An arginine on a loop stood out at this site, where much of the surrounding surface was made of methionines, glycines and aromatic rings. The target was an RNA methyltransferase from Bacteroidota, possibly just one domain of it, and the binder was a nanobody. All structures and binding effects here were computed rather than measured, and may be mistaken.

Target sequence: MAYDEFLADRARRYLNQKSVCFTEKKMIGGLCFMVNDKMCFGMHIDKNTDSSLLMARIGIDKYEEALTKPHCSEMNFTGRSMKGYVFVSAEGIDTDKELEFWLQLCLDYNPLAKKSKKRIPKKK

Starting nanobody: QVQLQESGGGLVQPGGSLRLSCAASGDHYAILIMGWYRQSPGKQRELVATIDFGGRVKHVYSVKGRFTISRENAKNAWYLQMNSLKPEDTGVYYCHAVLIFFEESWGQGTQVTVSS

Numbering ran sequentially along each chain, with no antibody scheme. The arginine, target Arg80, initially hydrogen-bonded to Thr50 in the binder's CDR2 loop. In the binder's CDR3, Ile100 and Phe101 lay against target Met27 and its neighbours, and Phe102 against target Phe77. Each mutant was built on and compared with the reference, the best design up to that point.

## Mutant 1

Following Gly54Glu, the complex showed improved predicted binding. The glycine, in CDR2, had made no lasting contact. Glutamate formed a salt bridge with target Arg57, packed against and hydrogen-bonded to target Tyr109, and made a backbone hydrogen bond to target Lys114. An acid within reach of an arginine and a hydroxyl probably explained the gain. This mutant became the reference.

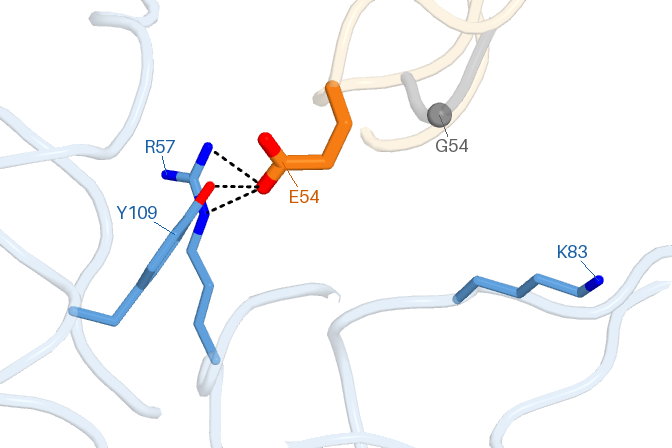
Gly54Glu beside target Arg57, Lys83 and Tyr109, with the old side chain gray, the new one orange and target residues blue. Throughout, dashed lines are the polar contacts of just the one model drawn; the text follows the consensus of the predictions, so the two can differ.

## Mutant 2

Following Phe101Asn, the binder was predicted to bind far less tightly. The CDR3 ring had rested on target Met27, Gly29, Gly30, Met43 and His44, whereas the mutant could not be placed reliably. Glycines leave backbone exposed for a flat ring to cover, which a small polar amide would probably do poorly. Phe101 stayed.

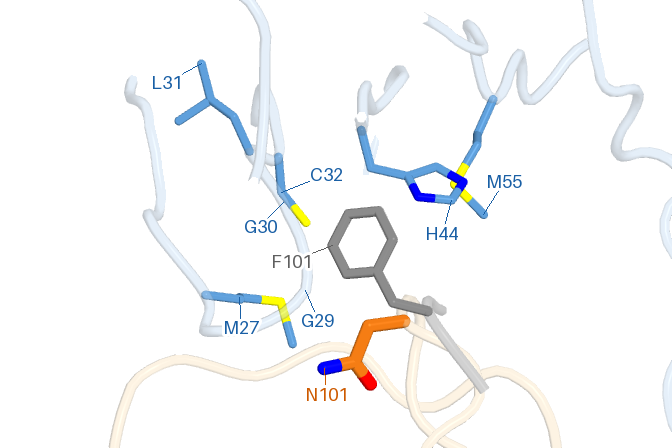
Phe101Asn overlaid on the reference pose, near target Met27, Gly29, Gly30 and His44.

## Mutant 3

The Tyr29Gln+Asp52Glu+Glu54Gln variant's computed affinity decreased sharply, and no dependable binding mode emerged. In CDR1, Tyr29 had leaned on target Lys25 and Met34, while in CDR2, Asp52 had lacked a steady partner. Glutamine at 54 removed the charge that paired with target Arg57. Losing the ring or the charge could have mattered, but the effects were inseparable, and the reference stood.

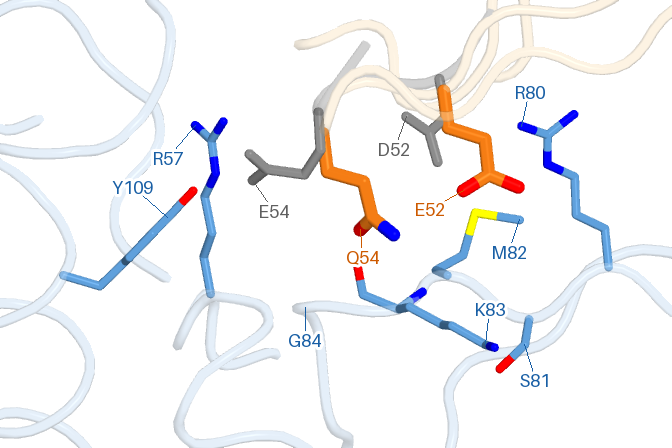
Glu54Gln and Asp52Glu overlaid on the reference pose, near target Arg57, Arg80 and Tyr109.

## Mutant 4

In the Tyr29Ile variant, the binder's modelled hold was much weaker. Isoleucine only grazed target Ile28, abandoning the tyrosine's contacts with target Lys25 and Met34. The binder shifted, and its Leu32, Ile33 and Phe53 came away from target Tyr85, Met82 and Arg57, respectively. A short branched chain apparently could not replace a ring that helped seat the binder. The substitution was dropped.

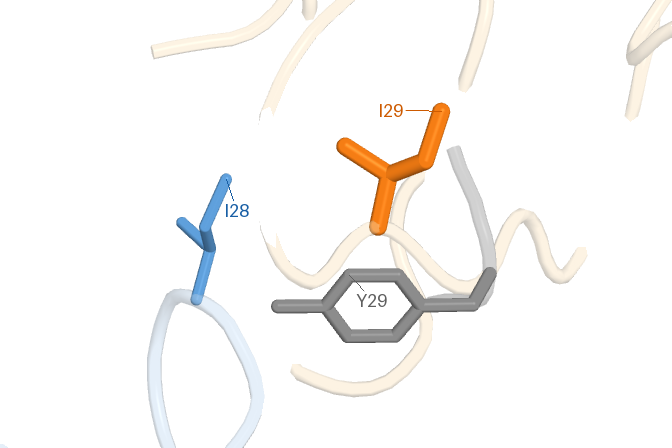
Tyr29Ile near target Ile28, with the old binder overlaid on the new pose.

## Mutant 5

Following Phe53Val+Glu104Asp, the complex showed essentially unchanged predicted binding. Valine in CDR2 traded the ring's packing on target Arg57 for contact with target Tyr85, and the shorter CDR3 acid no longer reached target Phe77. Neither original contact seemed indispensable here, though the new packing may have compensated. The reference was kept.

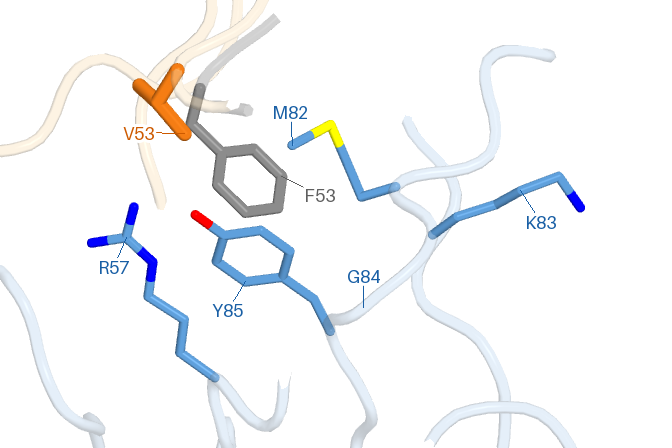
Phe53Val among target Arg57, Met82 and Tyr85.

## Mutant 6

Following Tyr29Met+Ala30Val+Phe53His, the binder was expected to bind much less tightly. Valine touched target Met27 as alanine had, but methionine lost target Lys25 and Met34, and histidine lost target Arg57. The binder moved, gaining some CDR3 contacts while its Leu32 left target Met82. This echoed the earlier removal of the ring at 29, without isolating it as the cause. None of these substitutions was retained.

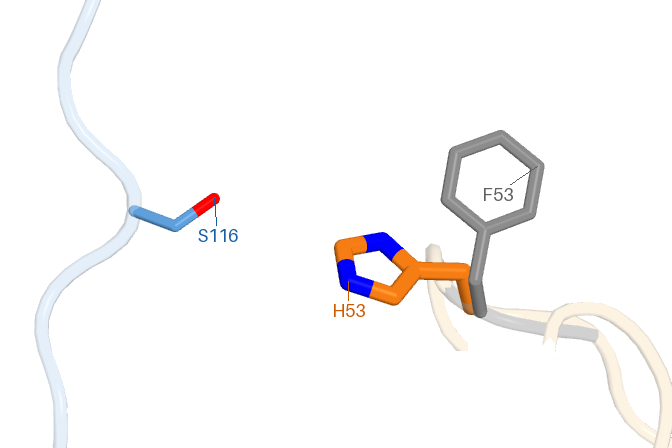
Phe53His near target Ser116, with the old binder overlaid on the new pose.

## Mutant 7

The Lys58Asp variant's predicted affinity was roughly maintained. The CDR2 lysine had only brushed target Arg80, whereas aspartate packed against it and formed a salt bridge. Meanwhile, binder Glu54 lost its packing on target Tyr109. That loss, or the cost of stripping water from charged groups, may have offset the new pairing. The reference did not change.

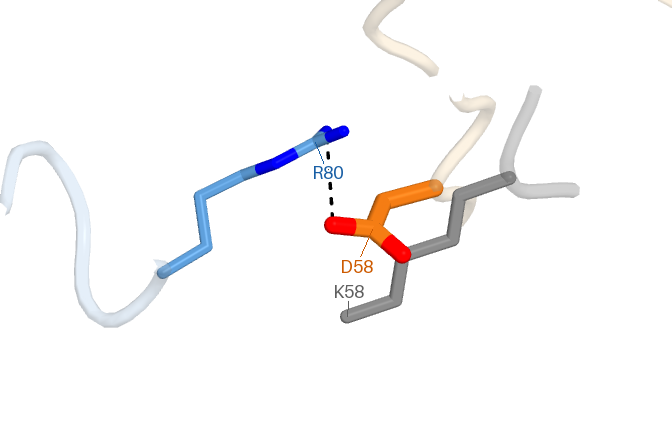
Lys58Asp beside target Arg80.

## Mutant 8

In the Tyr29Ile+Phe53Arg+Arg56Lys variant, the computed hold was far weaker, with no trustworthy placement. Tyr29Ile had already been costly alone. The new arginine also put positive charge where a ring had met target Arg57, and lysine replaced an arginine that had packed on target Lys83 and hydrogen-bonded to its backbone. Whether these added harm was unclear, and the mutant was set aside.

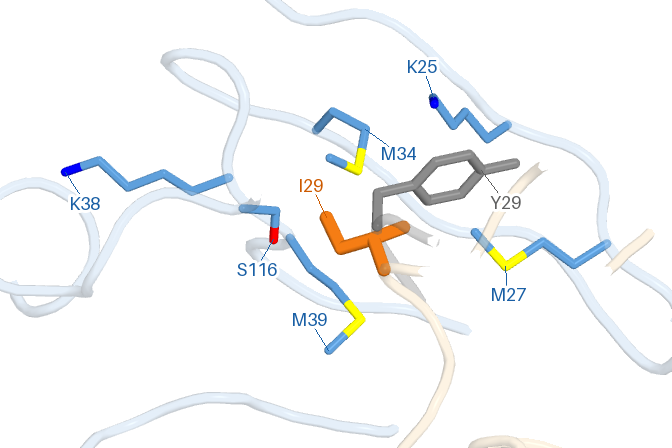
Tyr29Ile with target Lys25, Met27 and Met34.

## Mutant 9

Following Tyr29Phe+Thr50Asp+Lys58Glu, the complex showed stronger predicted binding. Aspartate turned a glancing contact with target Arg80 into a salt bridge, while glutamate, like the lysine before it, merely skimmed that residue. Phenylalanine left target Lys25 and Met34 and lightly touched target Met27 and Ile28.

The binder settled differently. Its His28 now packed on target Met27 and made a backbone-to-backbone hydrogen bond with target Ile28, and its Asp52 met target Arg80, although its Glu54 lost the hydrogen bond to target Tyr109. Either the more acidic CDR2 or the reseated CDR1 could have helped. All three substitutions entered the reference.

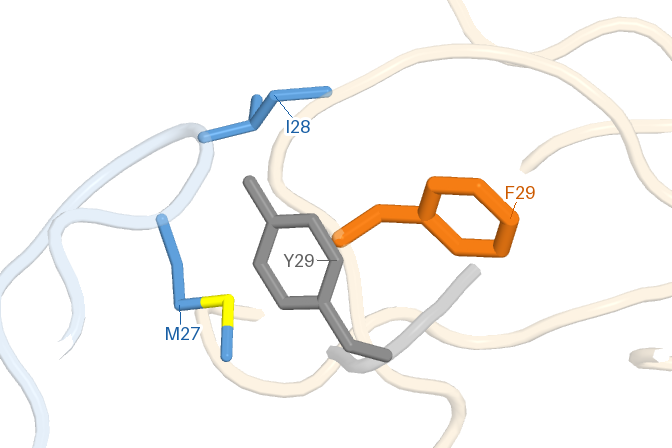
Tyr29Phe near target Met27 and Ile28, with the old binder overlaid on the new pose.

## Mutant 10

Following Phe29Trp+Ile51Asn+Val98Ile, the binder was predicted to bind far more weakly. Tryptophan spread over target Lys25, Met27, Cys32 and Met34, but the pose changed and binder His28 lost its packing and backbone bond. Asparagine in CDR2 gave up a faint contact with target Arg80, and isoleucine in CDR3 kept valine's contact with target Phe77. The larger ring may have displaced CDR1, or losing the inward-facing isoleucine may have unsettled CDR2. The reference remained.

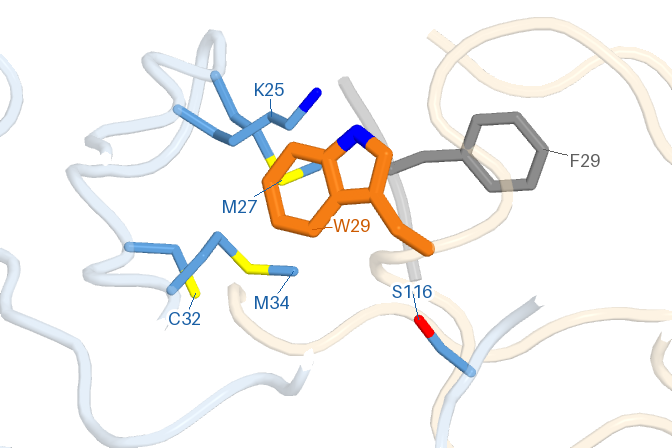
Phe29Trp against target Lys25, Met27, Cys32 and Met34, with the old binder overlaid on the new pose.

## Mutant 11

The Leu32Met+Phe101Ala+Phe102Ile variant's modelled affinity fell steeply, and its position on the target was uncertain. Leu32 in CDR1 had made only light contacts, but Phe101 had covered target Met27 through Cys32, and Phe102 had met target His44, Met55, Met75, Phe77 and Phe87. Given the Phe101Asn result, losing the ring at 101 was a plausible cause. The mutant was discarded.

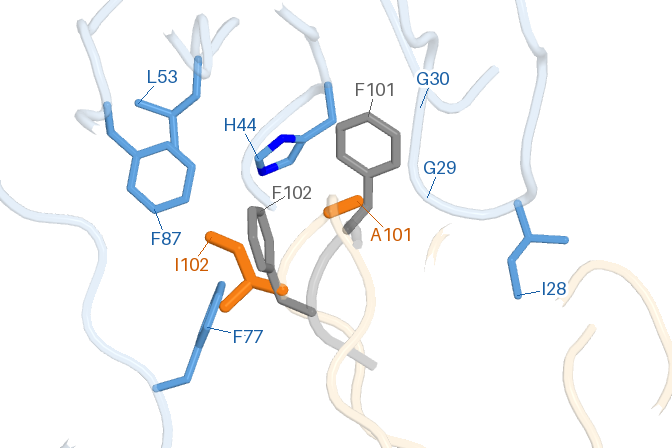
Phe101Ala and Phe102Ile near target Gly29, Gly30, His44, Phe77 and Phe87.

## Mutant 12

In the Asp50Tyr+Val57Ala+Glu58Leu variant, the expected hold was much weaker, and no convincing complex formed. All three CDR2 positions had bordered target Arg80, Asp50 through a salt bridge and the others only loosely. Replacing both acids with bulky neutral groups probably suited the arginine poorly, though the alanine's share was unknown. The reference was retained.

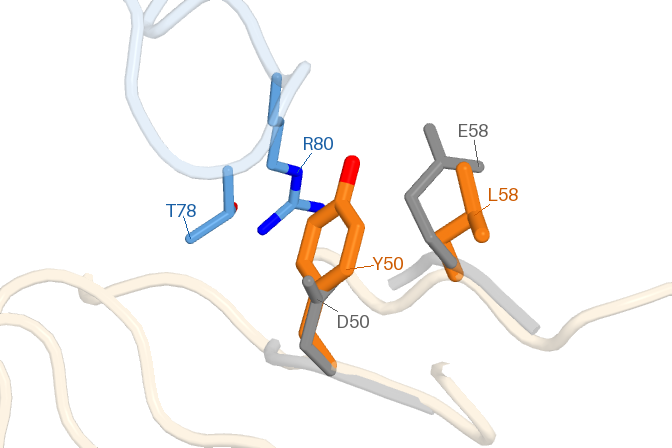
Asp50Tyr and Glu58Leu overlaid on the reference pose, near target Thr78 and Arg80.

## Mutant 13

Following Asp50Thr+Phe53Tyr, the complex showed impaired predicted binding. Threonine offered target Arg80 a hydrogen bond in place of the salt bridge. Tyrosine packed against target Arg57, which phenylalanine had only grazed in this pose. The lost charge seemed the likelier cause, but the added hydroxyl was not tested alone. Neither substitution was adopted.

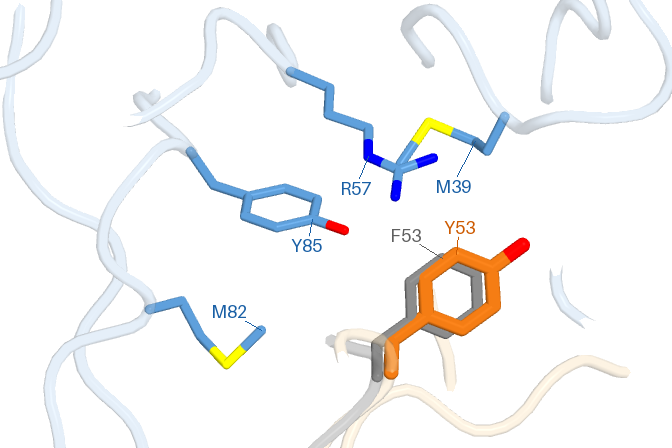
Phe53Tyr among target Met39, Arg57, Met82 and Tyr85.

## Mutant 14

Following Ala30Ile+Phe102Gly, the binder was predicted to bind more tightly. Isoleucine in CDR1 packed on target Met27, which alanine had scarcely reached. Glycine surrendered the ring's broad contacts, keeping only a slight touch on target Phe77. Elsewhere, binder His28 hydrogen-bonded to the backbone of target Lys26, and binder Leu32 and Phe53 packed on target Phe77 and Met39, respectively. Extra bulk at 30, extra freedom at 102, or both may have improved the fit. This mutant became the reference.

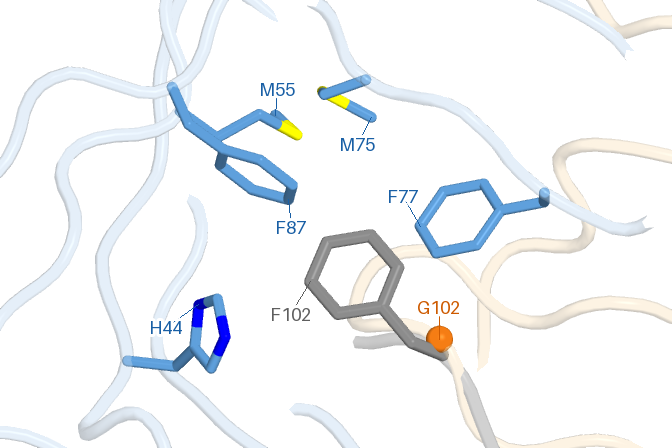
Phe102Gly near target His44, Met55, Met75, Phe77 and Phe87.

## Mutant 15

The Phe29Leu+Phe53Ser variant's computed affinity decreased greatly. Leucine, like phenylalanine, hardly touched the target, yet binder His28 lost its hydrogen bonds to target Lys26 and Ile28. Serine hydrogen-bonded to target Tyr85 but gave up packing on target Met39 and Arg57, and binder Arg56 moved close to the like-charged target Arg80. The ring at 29 may have supported CDR1's shape, although either substitution could have been responsible. Both phenylalanines stayed.

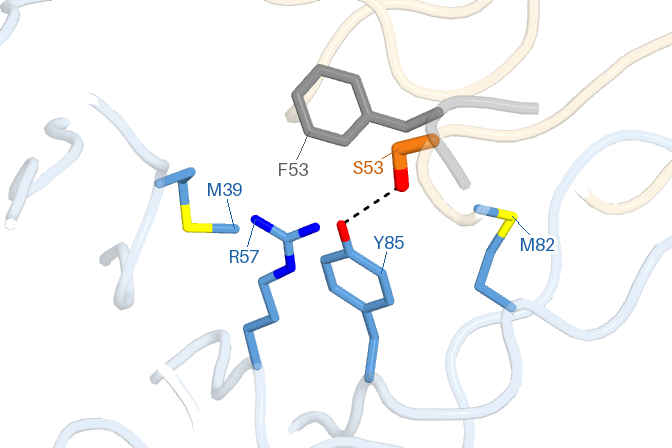
Phe53Ser among target Met39, Arg57, Met82 and Tyr85.

## Mutant 16

In the Gly102Tyr variant, the predicted hold was weaker. Tyrosine packed on target His44, Phe77 and Phe87, where glycine had made almost no contact, while binder Leu99 came away from target Ile28. The added contacts did not explain the decline, which might have reflected a CDR3 strained by the ring. Gly102 was kept.

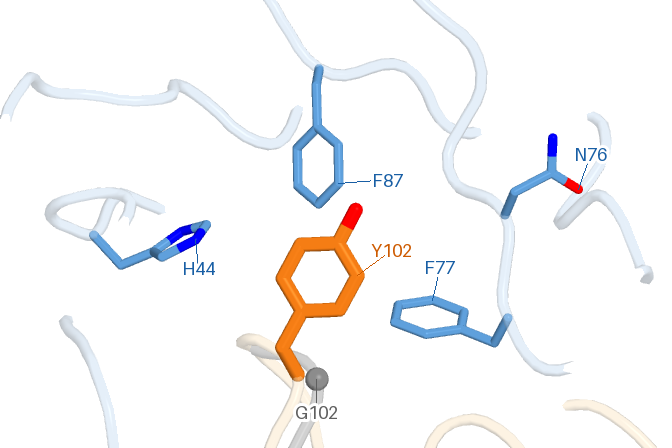
Gly102Tyr against target His44, Phe77 and Phe87.

## What the predictions favored

The best design was mutant 14, carrying Tyr29Phe+Ala30Ile+Thr50Asp+Gly54Glu+Lys58Glu+Phe102Gly. It was predicted to bind far better than the start, with a confidently modelled interface.

Final nanobody: QVQLQESGGGLVQPGGSLRLSCAASGDHFIILIMGWYRQSPGKQRELVADIDFEGRVEHVYSVKGRFTISRENAKNAWYLQMNSLKPEDTGVYYCHAVLIFGEESWGQGTQVTVSS

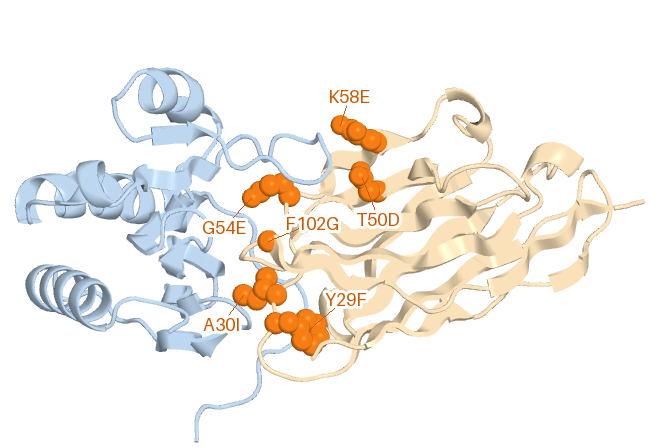
The final complex, with the target pale blue, the binder pale orange and side chains that differ from the start as orange spheres.

The predictions favored a hydrophobic anchor beside an acidic CDR2. Binder Phe101 covered the target's glycine-rich patch near Met27 and His44, with binder Ile100 alongside on target Cys32, Met39 and Met55. Binder Glu54 paired with target Arg57 and, in the final model, hydrogen-bonded to target Tyr85. Binder Asp50, Asp52 and Glu58 all ended in salt bridges with target Arg80, although adding an acid at 58 alone had brought no predicted gain.

In CDR1, the models favored phenylalanine or tyrosine at 29, with His28 bonding to the target's backbone and Ile30 resting on target Met27. Nonpolar Leu32 and Ile33 on the binder suited target Met82, and at binder position 102, glycine was preferred to tyrosine.

The changes to avoid were removing the ring at binder position 101 and, on evidence mostly from combined substitutions, placing non-aromatic residues or tryptophan at 29 or neutralizing the acids at 50 and 54. Added contacts did not reliably improve predicted binding when they disturbed the seating of the neighbouring residues.